# An antibody Fv against a bacterial HTH crp-type domain

The surface this antibody covers is made of several helices and their neighbouring loops, and it mixes charged, polar and hydrophobic side chains. It belongs to a bacterial HTH crp-type domain-containing protein.

Target sequence: MIQLIEQVTFQKLDQRLAAILLRRGPALHTTHQQLADELGSVREVISRLLNDFKEQGAVAVERGKIFVLKETILQQIAQTEGDFSH

Starting antibody: VH: EVQLVESGGGLVQPGGSLRLSCVASGLTISKSPMSWVRQAPGKGLEWVSAIQALEGYTYYSDSVKGRFTISRDSSMNTLYLQMDSLRVEDTAVYFCARLVFKSSPSLPFRVPFFAYWGQGTLVTVSS VL: QSVVTQPPSVSAAPGQKVTISCSGGSFKLDFRGVSWYQQLPGTAPKLLIYDFSQRPSGIPDRFSGSKSGTSATLDITGLQTGDEADYYCGTFGSYITKGVFGGGTKLTVL

In silico complex, binder last:
């Protein structure tokens, strides 16, 4: 419980959105507003992130539905290591 | 220290092909997102292509899509750019670059940038 | 022709300050972050600044960056003749796949 709360607090929104899609995929029946509410964001930001994932080939977006097309792209986005390390 | 060393540039006629290489040290090519960026003589920088870490999904600018192929060889720690159907406007110095992502203190996203660059290799496409 | 716009040139005397602007047009620079690169004559670009204002280790603090509305700026103070170079801002149109650079700014130290 404590580790999950700390993880959510430190992860960025793109990472958290990718993780939700992986956990709930491959077909999500949800709106962008519902995802924004879950993630503590606004619909416009979520819509923009989903478009970025779509342009990378990771998802397809339809009204009220999101399909995971390439889990490995989402996994790379979700990983906590993406920082300059050396 | 990170070093990126490009090679394989040269003079080629329009319609010809070249393969560029970028040998890396101080980083593991397959664990890093990598990119090619070019600079025509007297002009600015232009992004050409990128390859993601691990699974290696590839992306191309519209100007080279269908003609260029980015790839890598993990055993040689080398990034490649196969350039086919070359045109005069492909004349440029081609740089190999490593992409890095950093958490932003002010944005809700991680931000990417070109953290490390090679010295470049010149490609001249001319009749 | 770049959708990211920089002045083509700036100049100042040694010891003075210059400011180079970077404007994104249809790219919302305040959404994807801006990086700055120095290209000394005959050399490869080198990272100066990332995420508008973050300075990598080894870059002197007389190089600083900031965000201004939907634009970014690079300030160089205490100009030295060794600062003569081309300076590029960069961003991404999509997360990792559509790198975009400004047209570049030539700095002359008089």
């Amino acid at each position: 419980m404590i580790q999950l709360i700390e993880q959510v607090t430190f992860q960025k929104l793109d990472q958290r959105l990718a993780a939700i899609l992986l956990r709930r995929g491959p077909a999500l029946h949800t709106t962008h507003q519902q995802l924004a509410d879950e993630l503590g964001s606004v619909r416009e930001v979520i819509s923009r992130l989903l478009n970025d994932f779509k342009e990378q080939g990771a998802v397809a977006v339809e009204r009220g539905k999101i399909f995971v097309l390439k889990e490995t792209i989402l996994q790379q986005i979700a990983q906590t290591e993406g920082d300059f390390s050396h | 220290e990170v070093q990126l060393v490009e090679s394989g540039g040269g003079l080629v006629q329009p319609g010809g092909s070249l393969r560029l290489s970028c040998v890396a040290s101080g980083l593991t090519i397959s664990k890093s997102p990598m990119s090619w960026v070019r600079q025509a003589p007297g002009k600015g920088l232009e992004w050409v292509s990128a390859i993601q870490a691990l699974e290696g999904y590839t992306y191309y600018s519209d100007s080279v899509k269908g003609r260029f192929t980015i790839s890598r060889d993990s055993s040689m720690n080398t990034l490649y750019l196969q350039m086919d159907s070359l045109r005069v406007e492909d004349t440029a110095v081609y740089f190999c670059a490593r992409l890095v992502f950093k958490s932003s203190p002010s944005l809700p996203f991680r931000v990417p940038f070109f953290a490390y660059w090679g010295q470049g290799t010149l490609v001249t496409v001319s009749s | 022709q770049s959708v990211v716009t920089q002045p083509p040139s700036v100049s100042a005397a040694p010891g003075q300050k210059v400011t180079i602007s970077c404007s994104g047009g249809s790219f919302k620079l305040d959404f994807r972050g801006v990086s700055w690169y120095q290209q000394l004559p005959g050399t490869a670009p080198k990272l100066l600044i990332y995420d508008f204002s973050q300075r990598p280790s080894g870059i002197p603090d007389r190089f600083s960056g900031s965000k201004s509305g939907t634009s970014a700026t690079l300030d160089i103070t205490g100009l030295q003749t060794g600062d003569e170079a081309d300076y590029y801002c960069g961003t991404f149109g999509s997360y990792i796949t559509k790198g975009v650079f400004g047209g570049g700014t030539k700095l002359t130290v008089l």

All structures and outcomes here are computed from models of the interface, not measured. Numbering runs sequentially along each chain. Binder residues are marked VH or VL, and unmarked residues are the target's. Each trial alters the template, the best design so far, and is compared with it.

## CDR-H2 and CDR-H3 along the helices

Trial 1. What does VH Q52R + V100K + P108L do to the starting design?

Prediction: Affinity rises, and this variant becomes the template. The starting antibody has no reliable placement, so there are no old contacts to compare. Now VH R52 hydrogen-bonds to target Q56 and Q76 and lies against I73, VH L108 meets the hydrophobic V45 and L49, and VH K100 only grazes S85 and H86. Arginine's reach and leucine's nonpolar surface plausibly help, but their effects are not separated.

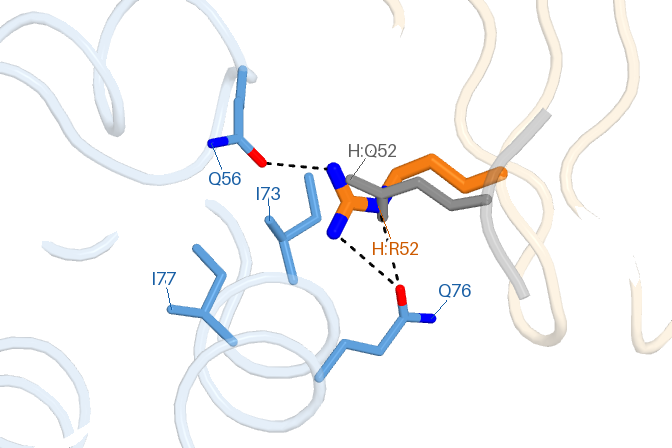
VH Q52R, with the old side chain in gray, the new in orange, and target Q56, I73, Q76 and I77 in blue. In every panel, a dashed line is a polar contact in that particular model; the discussion ignores those that don't recur across predictions.

Trial 2. What follows from VH R52G?

Prediction: Affinity falls sharply. Glycine removes the side chain that links target Q56, Q76 and I73, and the antibody can no longer be placed reliably. This single substitution suggests that the arginine is an anchor.

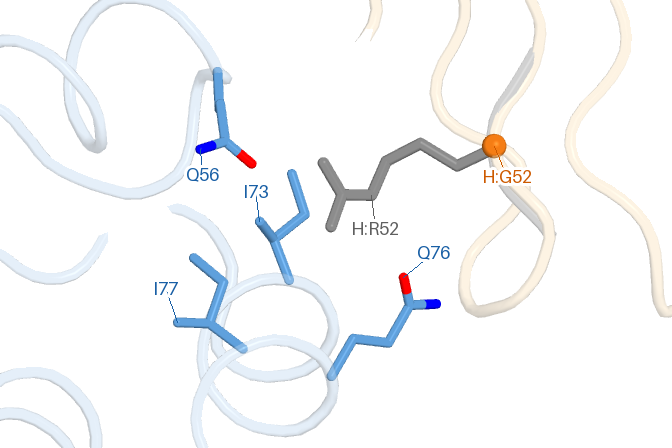
VH R52G, overlaid on the template's pose, near target Q56, I73, Q76 and I77.

Trial 3. How does VH F109D fare?

Prediction: Affinity falls. The phenylalanine rests against target R48, L49 and D52, whereas aspartate keeps no stable contact. The antibody shifts: VH L108 leaves V45, VH L107 reaches D14 and L49, and VL R32 forms a salt bridge with D52. A small, negative side chain probably suits neither the hydrophobic L49 nor the acidic D52.

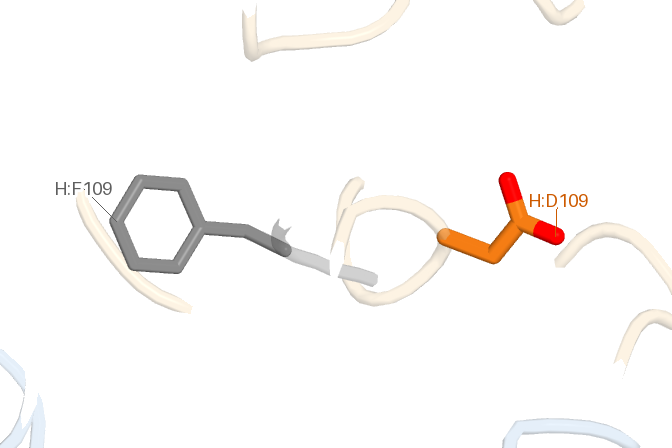
VH F109D, with the old binder overlaid on the new pose and no target residue near enough to draw.

Trial 4. What is the effect of VH Y59N?

Prediction: There is a large fall in affinity. The tyrosine lies against target Q56 and hydrogen-bonds to its backbone; with asparagine, no dependable complex emerges. Asparagine can also form hydrogen bonds, but it probably lacks the reach and broad surface needed here.

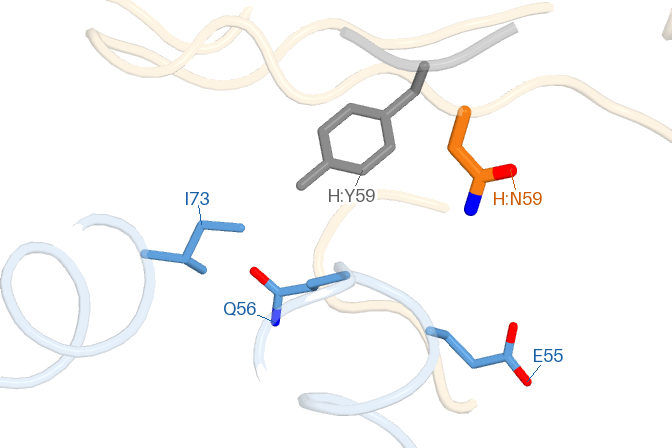
VH Y59N beside target E55, Q56 and I73.

## CDR-H3, the light chain and the target's loops

Trial 5. What happens with VH F101Y + VL S94G + VL Y95R?

Prediction: Affinity falls steeply. In the template, VH F101 touches target T80, VL S94 hydrogen-bonds to D52 and meets E55, and VL Y95 covers Q56. The variant has no convincing position on the target. Losing the serine hydroxyl or the light chain's aromatic ring could matter, but no single substitution can be blamed.

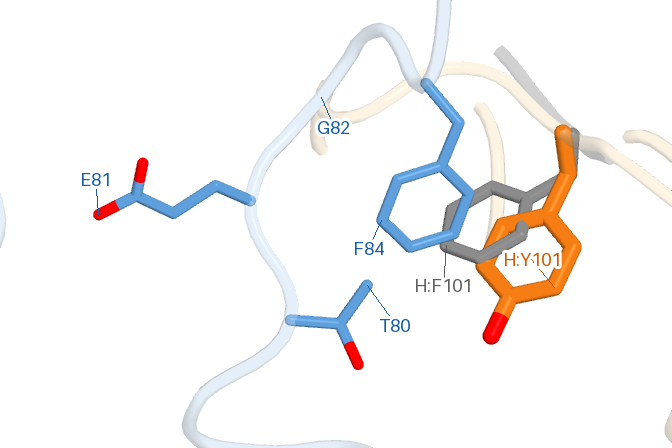
VH F101Y, overlaid on the template's pose, near target T80, E81, G82 and F84.

Trial 6. And what about VH F101N alone?

Prediction: Affinity rises, and the substitution joins the template. The ring's contact with target T80 gives way to a light brush against E81, G82 and D83. Elsewhere, VH L108 gains packing and a backbone-to-backbone hydrogen bond with L13, while VH F109 trades D52 for V45. A smaller, polar residue may suit this acidic loop and let the rest of CDR-H3 settle onto hydrophobic surface.

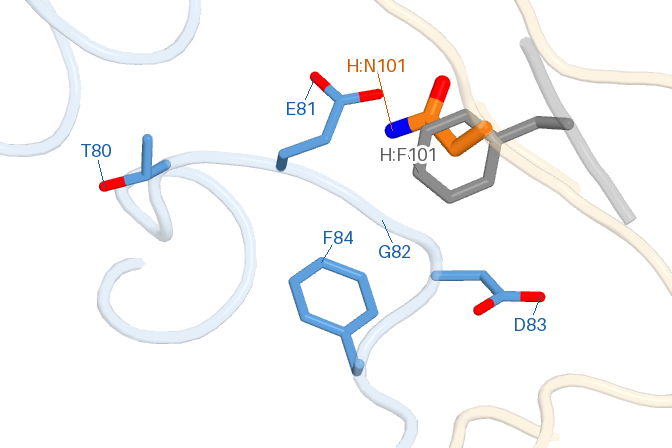
VH F101N beside target T80, E81, G82, D83 and F84.

Trial 7. Where does VH Y59L + S104R + F109L lead?

Prediction: Affinity falls far below the template's. Beforehand, VH Y59 holds target Q56, the backbone of VH S104 hydrogen-bonds to K12, and VH F109 spans L13, D14, V45 and L49. Afterwards, the binding arrangement is uncertain. Leucine preserves hydrophobicity but offers neither a flat ring nor a hydroxyl, which may explain the loss; the bulky new arginine could also contribute.

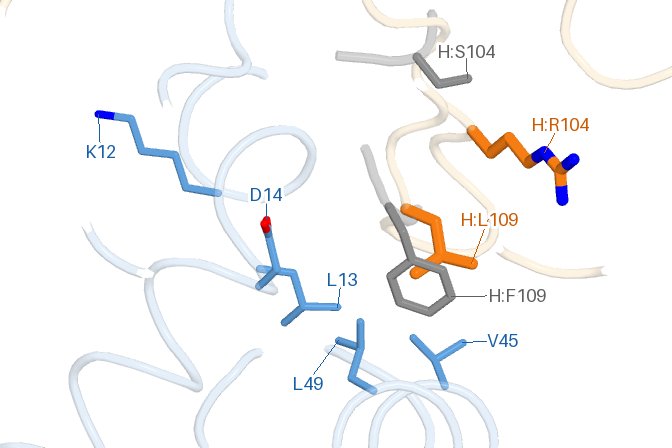
VH F109L and VH S104R with target K12, L13, D14, V45 and L49.

Trial 8. How does the template respond to VH L107R?

Prediction: Its affinity falls. Both residues hydrogen-bond to target K12 through their backbone, so the direct contact does not explain the result. The losses lie elsewhere: VH L108 stops packing against L13, VH R110 against K12, and VL R32 loses a salt bridge to D14. Added positive charge near K12 may disturb the surrounding loops.

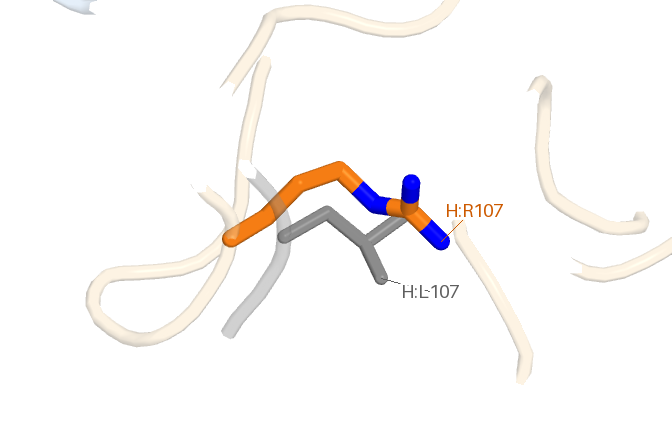
VH L107R, with no target residue within drawing distance.

Trial 9. What comes of VH S103P + VL R32Y?

Prediction: Affinity rises, and both substitutions are carried forward. VH position 103 only skims target K12, as serine or as proline. VL R32's salt bridges to D14 and D52 are replaced by a tyrosine that rests on D52 and hydrogen-bonds to it. VH R52 gains packing against D83, and VH A53 meets G82 and makes a backbone hydrogen bond to D83. In exchange, VH R110 loses contacts with K12 and Q79, and VL S94 a hydrogen bond to D52. Proline may stiffen CDR-H3 and tyrosine may fit the helix better, but neither is tested alone.

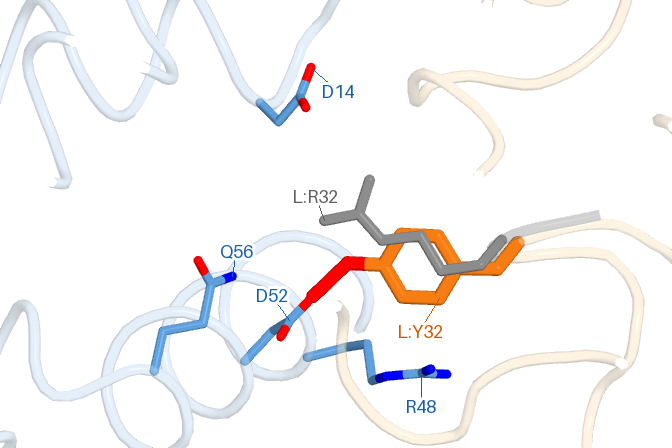
VL R32Y among target D14, R48, D52 and Q56.

## CDR-H2 and its neighbours

Trial 10. What does VH A53P change?

Prediction: Affinity falls. Alanine sits against target G82 and D83, with backbone hydrogen bonds to Q76 and D83. Proline retains only the bond to Q76. Both VH P33 and VH R52 also lose contact with D83, including the arginine's salt bridge. Proline has no backbone NH to donate, and its ring may push the target's loop away.

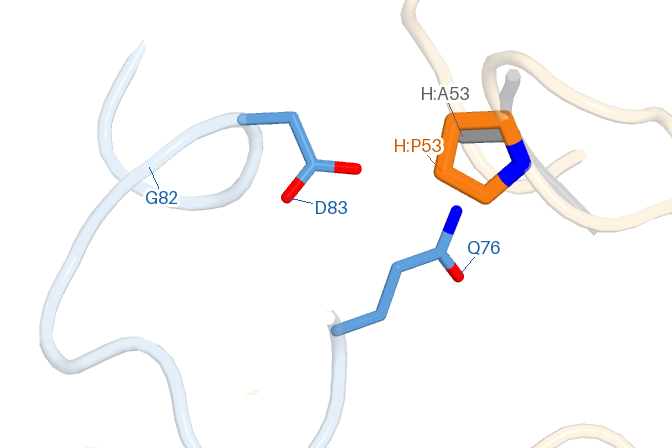
VH A53P next to target Q76, G82 and D83.

Trial 11. How does VH L54V + E55T + F109Y compare?

Prediction: A steep fall in affinity follows. In the template, VH L54 touches target G82, VH E55 touches T72, and VH F109 covers L13, V45 and L49. The variant cannot be positioned with confidence. A tyrosine hydroxyl may be unwelcome on that hydrophobic patch, although the shorter, branched CDR-H2 residues could equally be responsible.

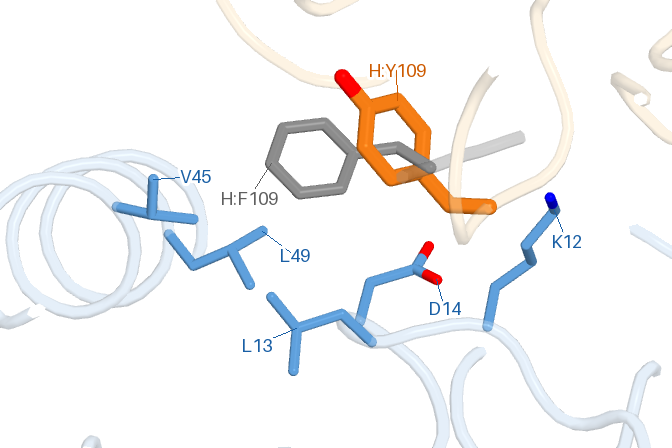
VH F109Y, overlaid on the template's pose, near target K12, L13, D14, V45 and L49.

Trial 12. What results from VH K31I + VH Y57K + VL G93H?

Prediction: Affinity falls by a wide margin, and no clear binding position remains. In the template, VH K31 scarcely reaches target G82, VH Y57 lies across K70 and I73 and hydrogen-bonds to T72, and the backbone of VL G93 bonds to R48. The new lysine might repel K70, and histidine might crowd a space that suits glycine.

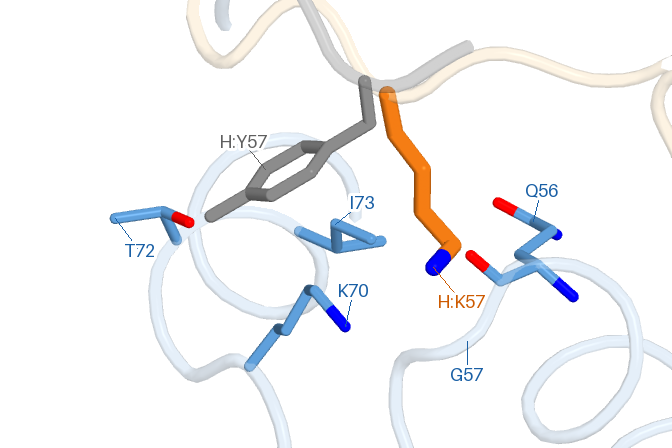
VH Y57K, overlaid on the template's pose, near target Q56, K70, T72 and I73.

## Contacts across both chains

Trial 13. What happens after VH P33T + P105S + L108N?

Prediction: Affinity falls. VH N108 keeps the backbone hydrogen bond to target L13 but loses leucine's packing there. VH T33 gives up proline's contact with D83 and merely brushes F84, while VH position 105 has no lasting contact either way. VH R52 also loses D83 and VH A53 loses G82. New packing by VH P103 on K12 and VL F31 on L49 apparently cannot compensate for losses at two separate patches.

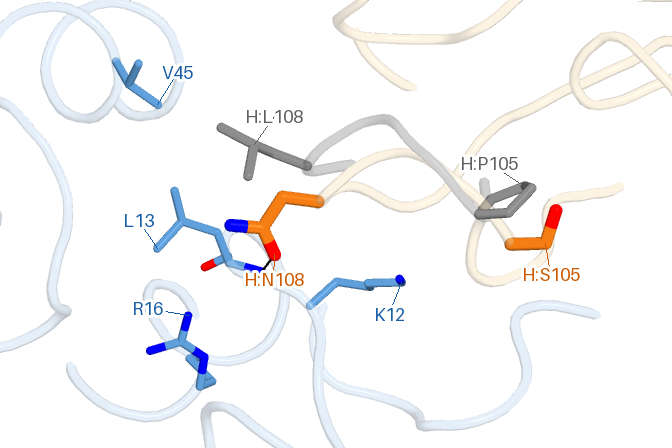
VH L108N and VH P105S with target K12, L13, R16 and V45.

Trial 14. What is the outcome of VH Y57R + VL F31Q?

Prediction: Affinity falls greatly. VH Y57's ring had met target K70 and I73, its hydrogen bond had reached T72, and VL F31 had rested on R48. Without them, the model finds no trustworthy complex. Aromatic rings pack well along lysine and arginine side chains, and the polar replacements may not. Both trials that put positive charge at VH position 57 fare badly, though neither isolates it.

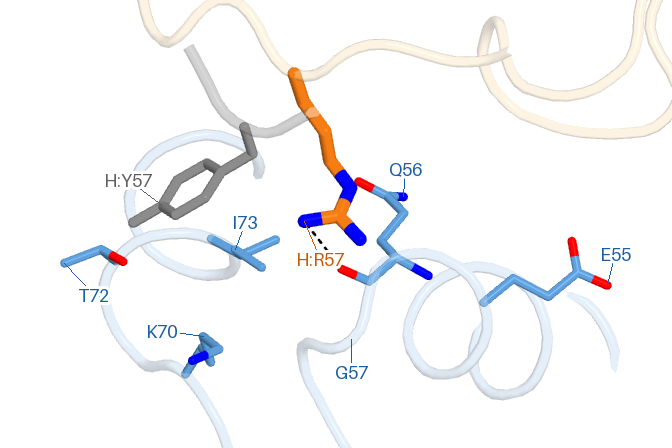
VH Y57R near target E55, Q56, K70, T72 and I73.

Trial 15. How does VH N101F + VL F31L turn out?

Prediction: Affinity falls sharply. VL L31 still meets target R48, as the phenylalanine does. VH F101 lies against D83 and F84, but lacks asparagine's hydrogen bond to the D83 backbone. VH L108 gains contact with L49 and VH F109 with D52, yet hydrogen bonds disappear from VH Y57 to T72 and from VH S104 and VH L107 to K12. Together with trial 6, this suggests that a bulky ring at VH position 101 unsettles the wider interface.

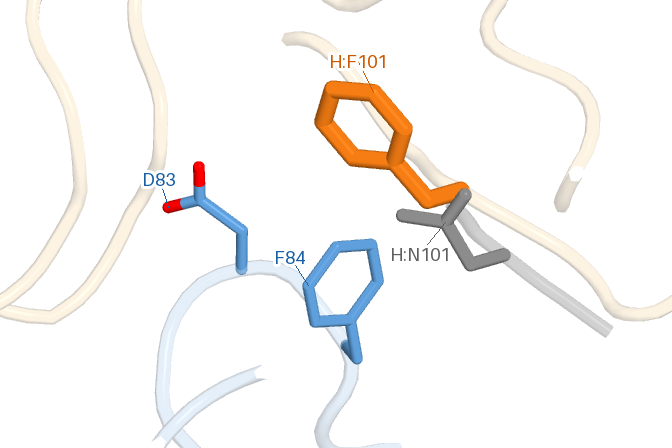
VH N101F beside target D83 and F84.

Trial 16. What does VH R110W + VL F31Y + VL K98H do?

Prediction: The fall in affinity is large. In the template, VH R110 forms a salt bridge with target D14, lies against Q15 and F84, and hydrogen-bonds to the I77 backbone. VL K98 pairs with target E55, and VL F31 meets R48. The variant has no reliable placement. Removing two positive partners of acidic residues is a plausible cause, though the added hydroxyl may contribute.

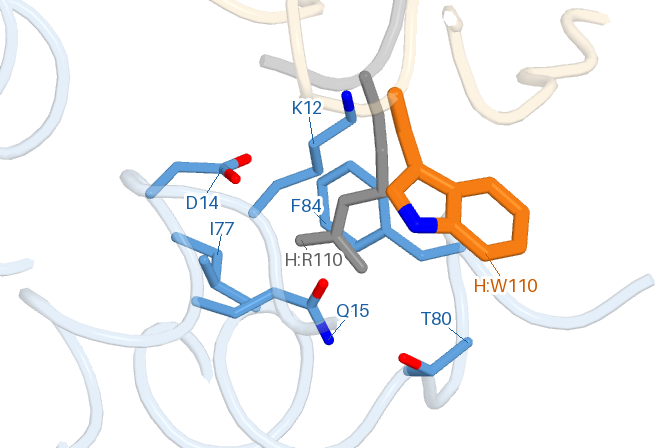
VH R110W, overlaid on the template's pose, near target K12, D14, Q15, I77 and F84.

## The whole interface

The best design is the template from trial 9, carrying VH Q52R + V100K + F101N + S103P + P108L and VL R32Y. Its predicted affinity is far above the starting antibody's, and its interface is modelled with confidence.

Final antibody: VH: EVQLVESGGGLVQPGGSLRLSCVASGLTISKSPMSWVRQAPGKGLEWVSAIRALEGYTYYSDSVKGRFTISRDSSMNTLYLQMDSLRVEDTAVYFCARLKNKPSPSLLFRVPFFAYWGQGTLVTVSS VL: QSVVTQPPSVSAAPGQKVTISCSGGSFKLDFYGVSWYQQLPGTAPKLLIYDFSQRPSGIPDRFSGSKSGTSATLDITGLQTGDEADYYCGTFGSYITKGVFGGGTKLTVL

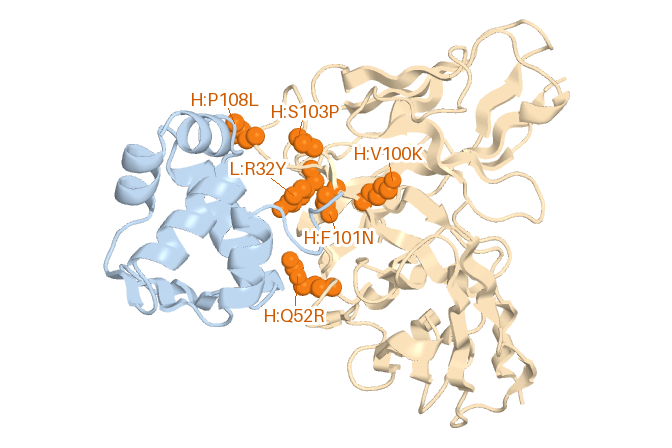
The final complex, with the target in pale blue, the binder in pale orange and side chains that differ from the start as orange spheres.

The predictions favor arginine at VH 52, reaching target Q56, Q76 and D83; a small alanine at VH 53; asparagine over phenylalanine at VH 101; and phenylalanine at VH 109, on the hydrophobic patch of L13, V45 and L49. Tyrosine at VH 59 suits Q56. Single substitutions support each of these choices.

With less certainty, because they come from combined substitutions, the predictions favor leucine at VH 108 against L13, tyrosine at VH 57 near K70 and T72, and tyrosine at VL 32 against D52. They also favor keeping VH R110 and VL K98 positive, opposite target D14 and E55.

The models argue against negative charge on the hydrophobic patch, arginine at VH 107, proline at VH 53, and stripping away the long or aromatic side chains that hold target Q56.